The target was a bacterial VOC domain-containing protein, possibly a single domain of it: MHKVEHIGIAVKDLASANELFSKLLHTKPYKTETVESEAVSTSFFAVGDTKIELLEATAPDSAIAKFIEKRGEGIHHIA

The starting binder was an antibody Fv: VH: QVQLQHSGGGLEQPGGSLRISCAASGFDIEDHFISWVRQAPGKGLQWVSTIKVKSGFTHYADSVRGRFTVSRDTSKNMVYLQMNSLRVEDTALYYCVKWQVGGDFWGQGTLVTVSS VL: DIQMTQSPATLSVSPGETVTLSCRASQSIDSSHAWYRHKAGQAPMILVSGASNRQSGAPARFSGSGYGTEFTLTITSLQSEDFAVYYCLQSRGGTFTFGQGTKVEVK

Computed backbone of the complex, before any changes:
């Protein structure tokens, strides 16, 4: 059996996305951090054995900013 | 048509304050990063500040950190630069810049002069 | 933080010549690099972003290359509007640093 351990989701605004996912998943993020070297802010939710990571770009050359400009919000990566 | 219209430039004394503005038309600033870039007379380009309009994340050059504040009003589609504790070296033509994949867009700039 | 050094500071050339401008970053910026042409009295014009991606308003005679710390702009067959100051820019990590500029002037 194959399972998803990690889903990274690009979002435009982390605060709004945290509220939405907290309601959908019935839990709060267990960690929120800003990684300046990667120009992102992230929030992490645990759903069973799966980690959901929400990512917001904090600078225009972020991979997340480029992703959103081309594709909008959505799943950026799965592992 | 995308336009970035500047206002608020002028003359101030050292230690004074001034707010300059950038009004956007032809696009919503909420979906973009907007920067201020300046050029002092006879000098090169210098980045000053960037704001991610939607979330309000900001970045500042070391030379202005603690003295300048970038902000926005999405209802008016405007970005502001509040400049406090002005110094003579802040004298420059100030541009606002819209960043985007494939290019950027620069306004025409507004002149700020700081002298005694 | 990251310093951007351009060379030469001034370049005296004739119309129709081909020139190469250089830009060096003090640390790796991968490809987060851009070139601008700035003519007096006008807003700066982006020519190349991502080190090598020529922008839609930039004439085909402009080409950029580089990765890491070394970047170049080549201008083939210089035109009258190309006598201007050229800036390189790093944009890694949410901060921006311009080089000091290269002035291209008529001989």
């Amino acid at each position: 059996m194959h399972k998803v351990e990690h889903i990274g989701i690009a979002v435009k605004d982390l605060a709004s996305a945290n509220e939405l996912f907290s309601k959908l998943l019935h839990t709060k993020p267990y960690k929120t951090e800003t990684v300046e070297s990667e120009a992102v802010s992230t929030s992490f939710f645990a759903v069973g054995d799966t980690k959901i990571e929400l990512l917001e770009a904090t600078a225009p050359d972020s991979a997340i900013a480029k992703f959103i400009e081309k594709r909008g919000e959505g799943i950026h990566h799965i592992a | 048509q995308v336009q970035l219209q500047h206002s608020g430039g002028g003359l101030e004394q050292p230690g004074g304050s001034l707010r300059i503005s950038c009004a956007a038309s032809g696009f919503d600033i909420e979906d973009h990063f907007i920067s201020w870039v300046r050029q002092a007379p006879g000098k090169g380009l210098q980045w000053v500040s960037t704001i991610k309009v939607k979330s309000g994340f900001t970045h500042y050059a070391d030379s202005v950190r603690g003295r300048f504040t970038v902000s926005r009003d999405t209802s008016k589609n405007m970005v502001y630069l509040q400049m406090n504790s002005l110094r003579v070296e802040d004298t420059a033509l100030y541009y606002c810049v819209k960043w985007q994949v494939g290019g950027d867009f620069w306004g025409q700039g507004t002149l700020v002069t700081v002298s005694s | 933080d990251i310093q951007m050094t351009q060379s030469p500071a001034t370049l005296s050339v004739s119309p129709g010549e081909t020139v190469t401008l250089s830009c060096r970053a003090s640390q790796s910026i991968d490809s987060s690099h851009a070139w601008y042409r700035h003519k007096a009295g006008q807003a700066p014009m982006i020519l190349v972003s991502g080190a090598s991606n020529r922008q839609s308003g930039a004439p085909a005679r402009f080409s950029g290359s580089g990765y890491g710390t070394e970047f170049t702009l080549t201008i083939t067959s210089l035109q009258s509007e190309d006598f201007a100051v050229y800036y390189c820019l790093q944009s890694r990590g949410g901060t921006f640093t311009f080089g000091q500029g290269t002035k291209v002037e008529v001989k």

The site centered on the target's Glu56 to Pro60, where a strand runs into a loop. It also took in Lys12 and Asp13 on another loop and Glu69 on a helix. Binder residues are marked heavy or light, and unmarked residues belong to the target. Numbering is sequential along each chain and follows no antibody scheme. Nothing was measured in a lab: structures and outcomes alike were computed.

## Step 1: heavy F33S

Heavy Phe33, in CDR-H1, lay against Ala57, Thr58, Ala59 and Pro60. The F33S change seemed to hurt predicted binding badly, and the starting design remained the running best. The variant could not be placed reliably on the target. Serine was probably too small and polar to cover the stretch that the ring had spanned.

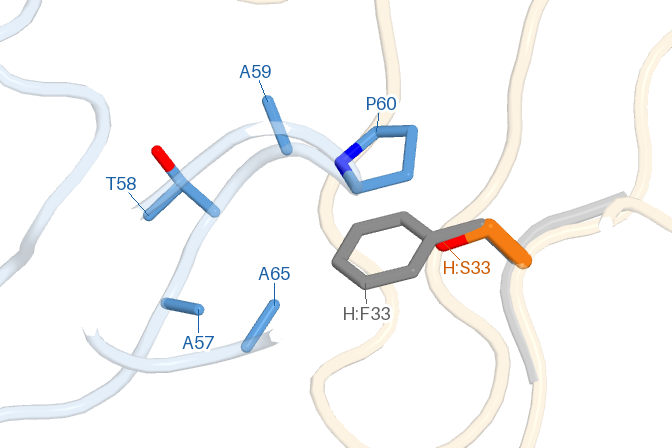
Heavy F33S laid onto the earlier pose, with the old side chain gray, the new one orange, and target Ala57 to Pro60 and Ala65 blue. These views use one predicted model apiece and draw its polar contacts as dashes; only those that persist from model to model count as bonds in the text.

## Step 2: heavy F33L and S55N

Leucine replaced the same ring, and asparagine replaced heavy Ser55, a CDR-H2 residue hydrogen-bonded to Glu56. The pair was predicted to disfavor complex formation strongly and was dropped. No dependable binding geometry emerged. Losing the flat aromatic face, disturbing the hydrogen bond, or both could have been responsible.

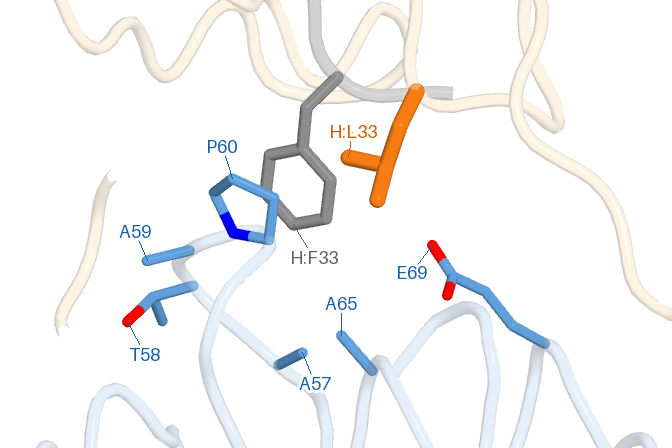
Heavy F33L with target Ala57 to Pro60, Ala65 and Glu69.

## Step 3: heavy H59F and Q100M

Heavy His59, in CDR-H2, hydrogen-bonded to the Thr58 backbone, while heavy Gln100, in CDR-H3, only grazed Glu69. The predicted affinity conferred by H59F with Q100M trailed far behind that of the running best, so neither was kept. The complex was too uncertain to read. Phenylalanine's side chain cannot make histidine's hydrogen bond, a plausible cause, although the swaps were not separated.

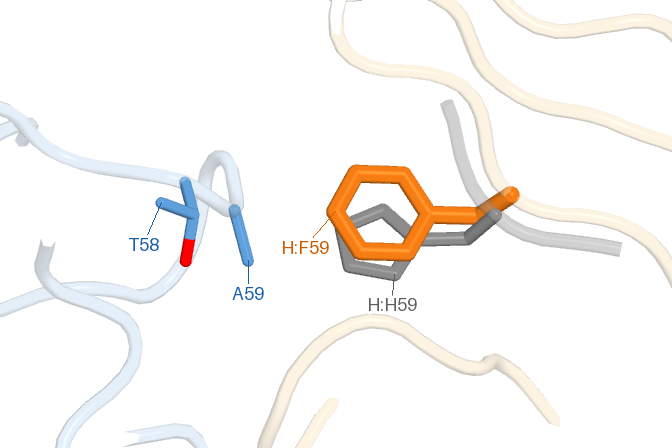
Heavy H59F with target Thr58 and Ala59.

## Step 4: heavy K54R and light S31D

Heavy Lys54, in CDR-H2, rested against Lys12 and Asp13, and light Ser31, in CDR-L1, had no lasting contact. Taken together, K54R and S31D tended to improve modelled binding, and the variant became the running best. Heavy Arg54 touched the same two residues, with its positive charge close to that of Lys12, and light Asp31 still had no steady partner. These contacts did not explain the gain.

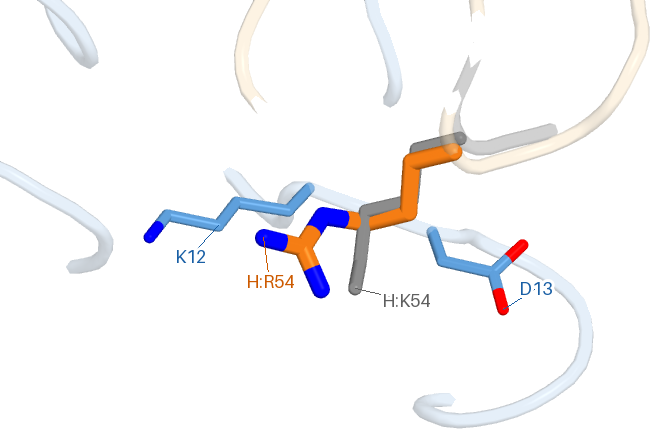
Heavy K54R with target Lys12 and Asp13.

## Step 5: heavy S55I and light F96T

Heavy Ser55 offered its hydrogen bond to Glu56, and light Phe96, in CDR-L3, leaned on Pro60. The note on S55I with F96T: predicted affinity weakened sharply, and both were discarded. The binder found no convincing position. Isoleucine has no hydroxyl for the carboxylate, and threonine gives proline much less nonpolar surface, so either swap may have mattered.

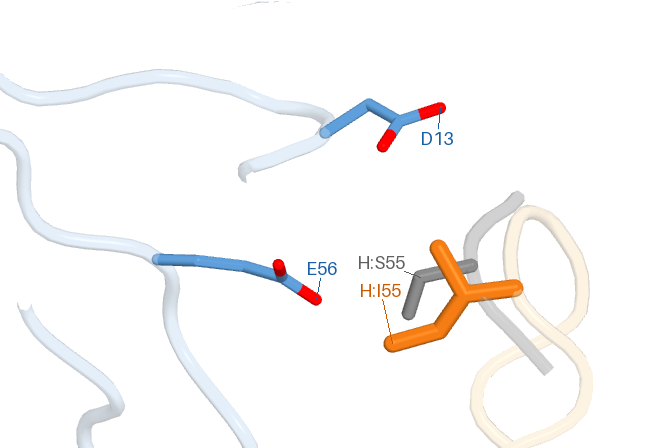
Heavy S55I with target Asp13 and Glu56.

## Step 6: heavy D31Y

Heavy Asp31, in CDR-H1, formed a salt bridge with Lys12. The D31Y change seemed to hurt predicted binding and was not kept. Tyrosine still lay against Lys12, while heavy Arg54 left that lysine and formed a salt bridge with Asp13. The new pairing apparently did not make up for removing the negative charge beside Lys12.

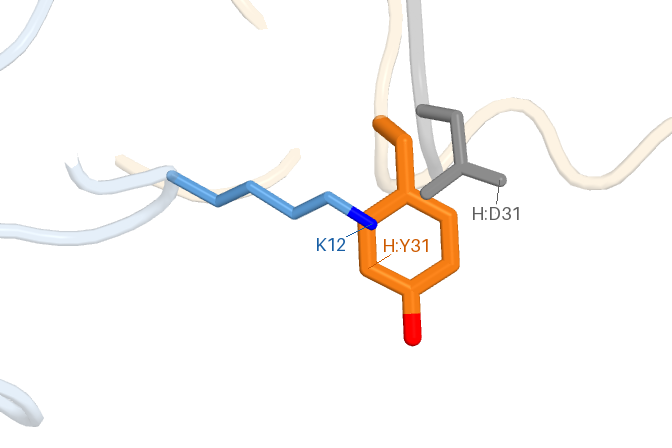
Heavy D31Y with target Lys12.

## Step 7: heavy F57I

In the running best, heavy Phe57 of CDR-H2 sat against Thr58. F57I likely favored complex formation, according to the prediction, and was carried forward. Isoleucine kept the Thr58 contact. A compact, branched side chain may have fitted there more easily than a ring, though no new contact accounted for the gain.

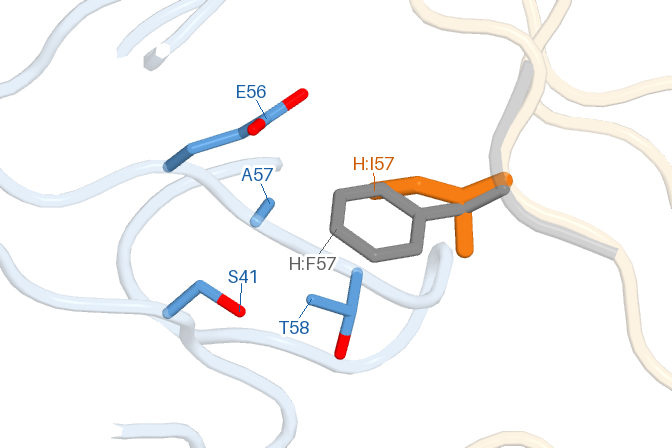
Heavy F57I with target Ser41, Glu56, Ala57 and Thr58.

## Step 8: heavy F33W

Tryptophan replaced heavy Phe33, which covered Ala57 through Pro60. The computed affinity conferred by F33W roughly equaled that of the running best, which stayed unchanged. The larger ring covered the same stretch, and heavy Ser55 gained contact with Asp13. However, packing was lost between heavy Lys52 and Glu56, heavy Trp99 and Pro60, and heavy Val101 and Lys66. The extra bulk seemed to rearrange its neighbors without net benefit.

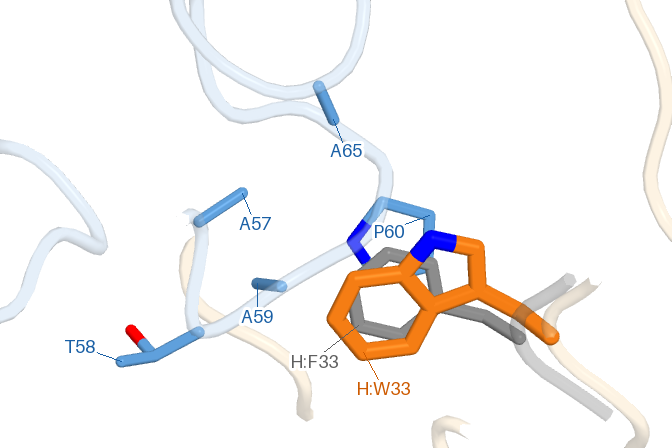
Heavy F33W with target Ala57 to Pro60 and Ala65.

## Step 9: heavy F33L and V101N

Heavy Phe33 spanned Ala57 to Pro60. Heavy Val101, in CDR-H3, touched Lys66 and Glu69 and hydrogen-bonded to the latter through its backbone. Considered as a pair, F33L and V101N tended to worsen modelled binding greatly and were set aside. No trustworthy complex remained to inspect. The leucine shared with step 2 was a suspect, but asparagine may also have packed poorly against the helix.

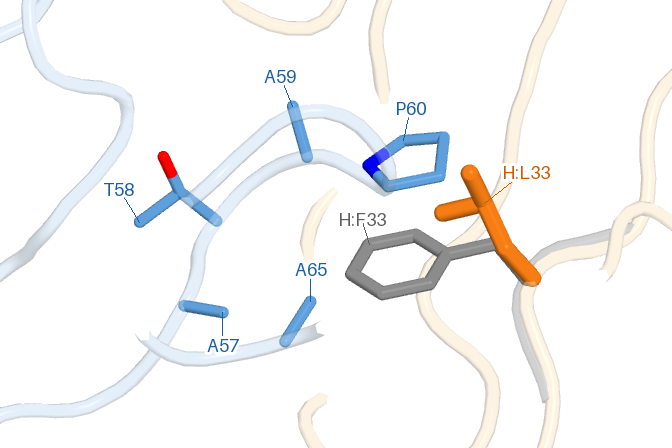
Heavy F33L laid onto the earlier pose, with target Ala57 to Pro60 and Ala65.

## Step 10: heavy F33L and light S32M

The same swap over Ala57 to Pro60 was paired with methionine at light Ser32, a CDR-L1 residue that just brushed Asp61. The note on F33L with S32M: predicted affinity fell steeply, and the running best stood. Placement was again unreliable. Heavy F33L was never tested alone, but the same result with different partners suggested that this position needed an aromatic ring and that hydrophobicity was not enough.

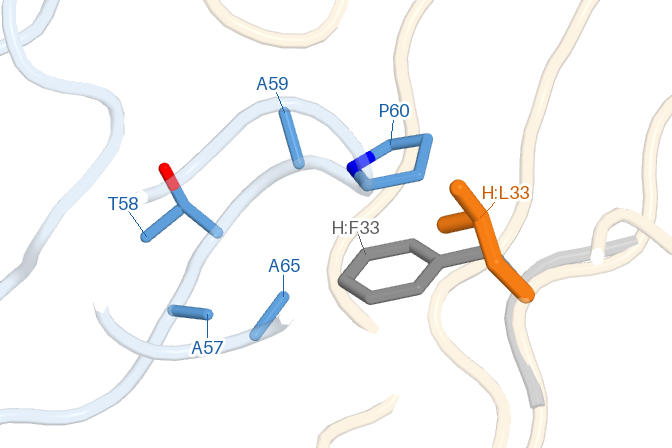
Heavy F33L overlaid on the earlier pose, beside target Ala57 to Pro60 and Ala65.

## Step 11: heavy R54W and light G93A

Heavy Arg54 lay against Lys12 and Asp13, and the backbone of light Gly93, in CDR-L3, hydrogen-bonded to Asp61. The R54W and G93A changes seemed to hurt predicted binding severely and were dropped. The variant's contacts could not be assigned with confidence. A rigid indole may have suited that charged loop poorly, although the alanine could not be ruled out.

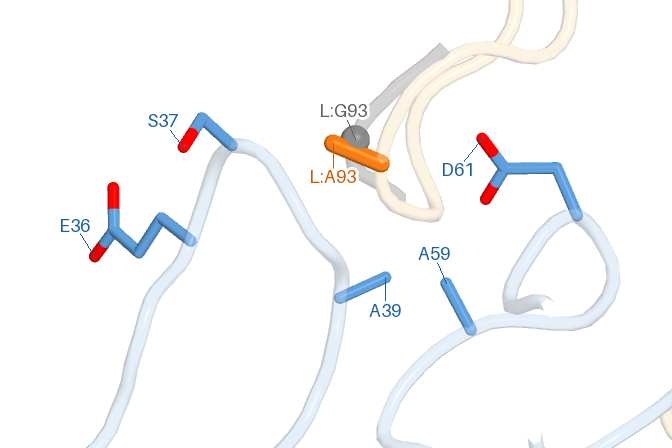
Light G93A laid onto the earlier pose, with target Glu36, Ser37, Ala39, Ala59 and Asp61.

## Step 12: heavy Q100K and V101H

Heavy Gln100 scarcely reached Glu69, while heavy Val101 touched both Lys66 and Glu69. Q100K with V101H was predicted to favor complex formation, and the variant became the running best. Heavy Lys100 now packed against Glu69, and heavy His101 kept the Lys66 contact and the backbone hydrogen bond to Glu69. Light Gly93 lost its bond to Asp61. A positive charge near the glutamate may have helped, but no salt bridge appeared and neither swap was isolated.

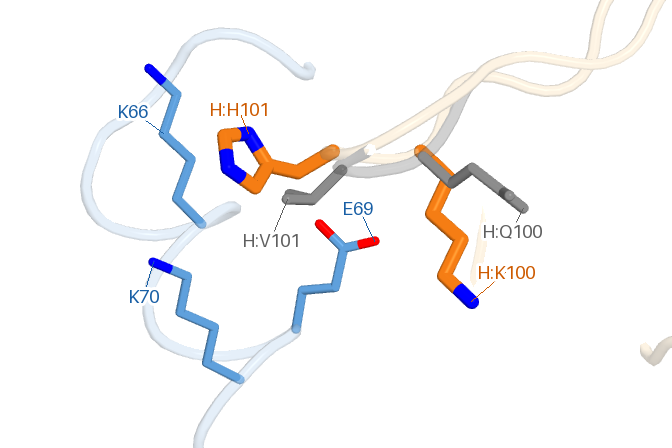
Heavy Q100K and V101H with target Lys66, Glu69 and Lys70.

## Step 13: heavy F33W and light H33L

Heavy Phe33 still covered Ala57 to Pro60, whereas light His33, in CDR-L1, had no consistent target contact. The predicted affinity conferred by F33W with H33L about matched that of the running best, so neither was adopted. Tryptophan covered the same residues, and leucine found no steady partner. Light Arg92 lost a hydrogen bond to the Ser37 backbone at no evident cost.

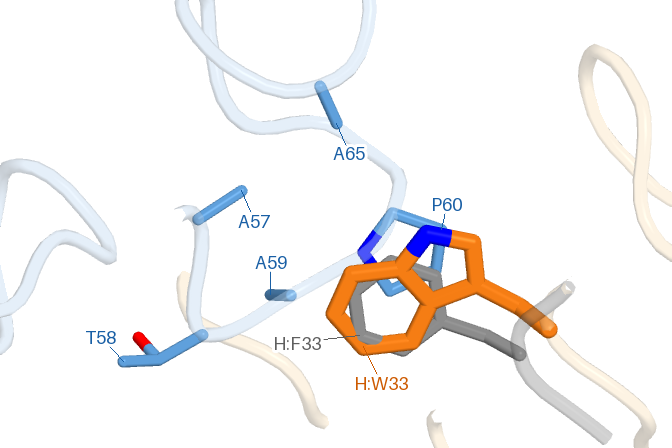
Heavy F33W beside target Ala57 to Pro60 and Ala65.

## Step 14: heavy F33W

The ring over Ala57 to Pro60 was enlarged alone, this time alongside the altered CDR-H3. Considered by itself, F33W tended to leave modelled binding alone, and phenylalanine stayed. Tryptophan preserved the ring's contacts. Heavy Ser55 reached Asp13, heavy Ile57 reached Glu56, and light Gly93 regained its bond to Asp61, while light Arg92 lost its bond to Ser37. Either aromatic apparently provided the coverage that mattered.

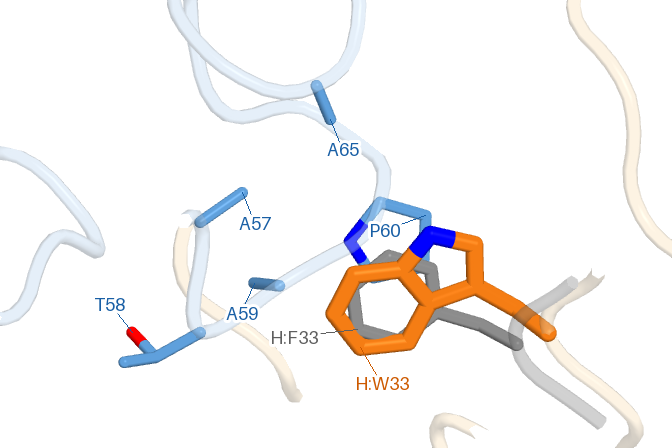
Heavy F33W shown with target Ala57 to Pro60 and Ala65.

## Step 15: heavy D28T and light S32Y

Heavy Asp28, in CDR-H1, made no stable contact, and light Ser32 by now hydrogen-bonded to Asp61. The note on D28T with S32Y: predicted affinity stayed about where it was, and neither was retained. Heavy Thr28 remained without a partner, light Tyr32 packed against Asp61, and light Arg92 lost its bond to Ser37. These peripheral hydrogen bonds appeared to be dispensable or replaceable.

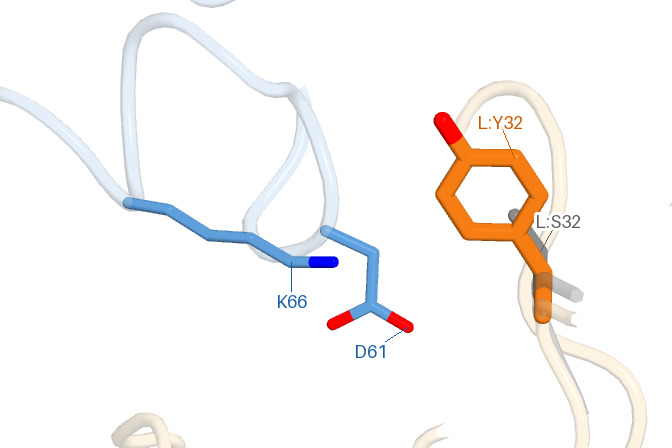
Light S32Y with target Asp61 and Lys66.

## Step 16: heavy F33W and light G93L

Heavy Phe33 lay over Ala57 to Pro60, and light Gly93 skimmed Glu36, Ser37 and Ala59. The F33W and G93L changes seemed to do little to predicted binding and were not carried forward. Tryptophan held the usual contacts, while light Leu93 touched Ser37 and bonded to Asp61 through its backbone. Heavy Ser55 met Asp13 and heavy Ile57 met Glu56, but heavy Trp99 left Pro60 and light Arg92 lost its Ser37 bond. Gains and losses may have canceled.

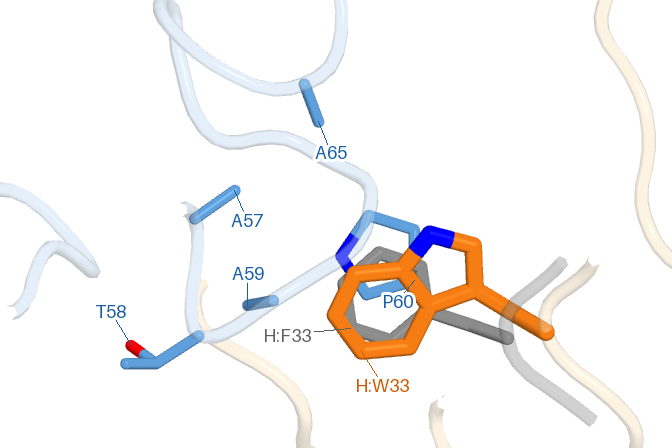
Heavy F33W next to target Ala57 to Pro60 and Ala65.

## Step 17: light S32Y

Light Ser32, hydrogen-bonded to Asp61, was swapped on its own. S32Y likely left complex formation unaffected, by the prediction, and serine stayed. Tyrosine traded the hydrogen bond for packing against Asp61, as in step 15. The position seemed to have room for a large side chain without rewarding it.

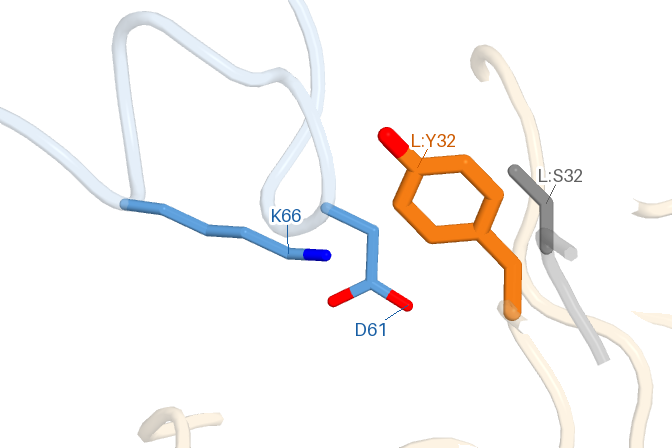
Light S32Y beside target Asp61 and Lys66.

## Step 18: heavy W99V and light G93R

Heavy Trp99, in CDR-H3, rested on Pro60, and light Gly93 made only glancing contact with Glu36, Ser37 and Ala59. The computed affinity conferred by W99V with G93R was about equal to that of the running best, which was retained. Heavy Val99 still reached Pro60. Light Arg93 packed against Ser37, hydrogen-bonded to that residue's backbone, and bonded to Asp61 through its own. Either both swaps were neutral, or the new bonds offset the loss of the large ring.

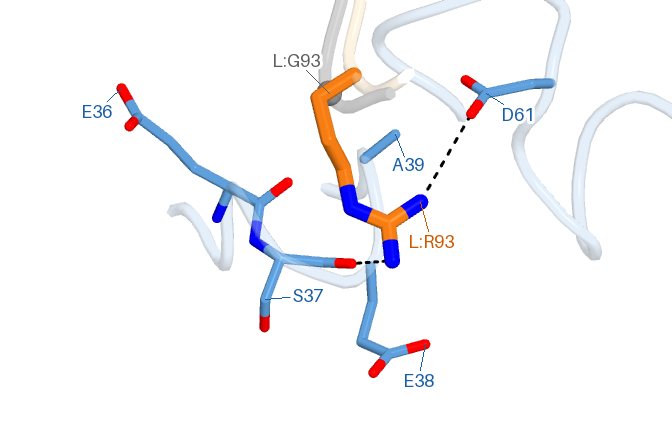
Light G93R with target Glu36 to Ala39 and Asp61.

## The overall best

The best design was the one from step 12: VH: QVQLQHSGGGLEQPGGSLRISCAASGFDIEDHFISWVRQAPGKGLQWVSTIKVRSGITHYADSVRGRFTVSRDTSKNMVYLQMNSLRVEDTALYYCVKWKHGGDFWGQGTLVTVSS VL: DIQMTQSPATLSVSPGETVTLSCRASQSIDDSHAWYRHKAGQAPMILVSGASNRQSGAPARFSGSGYGTEFTLTITSLQSEDFAVYYCLQSRGGTFTFGQGTKVEVK

It carried heavy K54R, F57I, Q100K and V101H, plus light S31D. Its predicted binding was far better than that of the start, and its interface was modelled with moderate confidence.

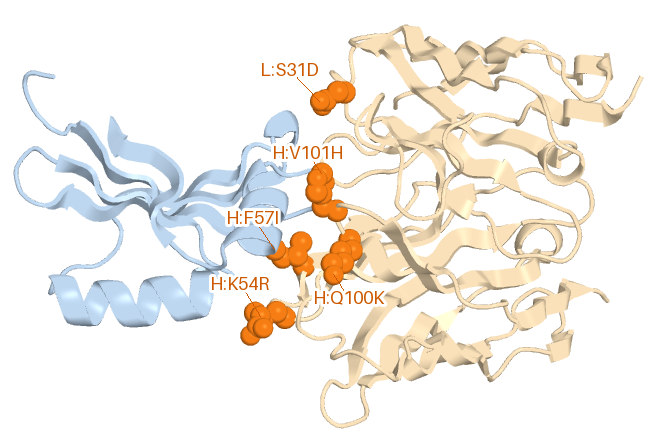
The whole final complex, with the target pale blue, the binder pale orange, and side chains that differ from the start as orange spheres.

## What the target wants

The predictions most clearly favored an aromatic ring at heavy 33, spread across Ala57 to Pro60, with phenylalanine and tryptophan serving about equally. Around it, nonpolar side chains at light 96 and heavy 99 met Pro60, and isoleucine was preferred to phenylalanine at heavy 57, against Thr58.

Polar contacts surrounded this core in the favored design. Heavy Lys52, which was never varied, formed a salt bridge with Glu56 and bonded to the backbones of Lys12 and Ala57. Heavy Ser55 bonded to Glu56, heavy His59 bonded to the Thr58 backbone, and light Arg92, also never varied, paired with Glu38. Aspartate was preferred to tyrosine at heavy 31, near Lys12. Heavy Arg54 by Lys12 and Asp13, and heavy Lys100 and His101 along the helix, were favored too, though each arrived in a double swap.

The predictions argued against serine and probably leucine at heavy 33. Less certainly, because the evidence came from pairs, they also argued against replacing heavy Ser55 or His59, shrinking light Phe96, or placing tryptophan at heavy 54. Larger side chains at light 32 and 93 could be accommodated, but their added contacts brought no predicted gain.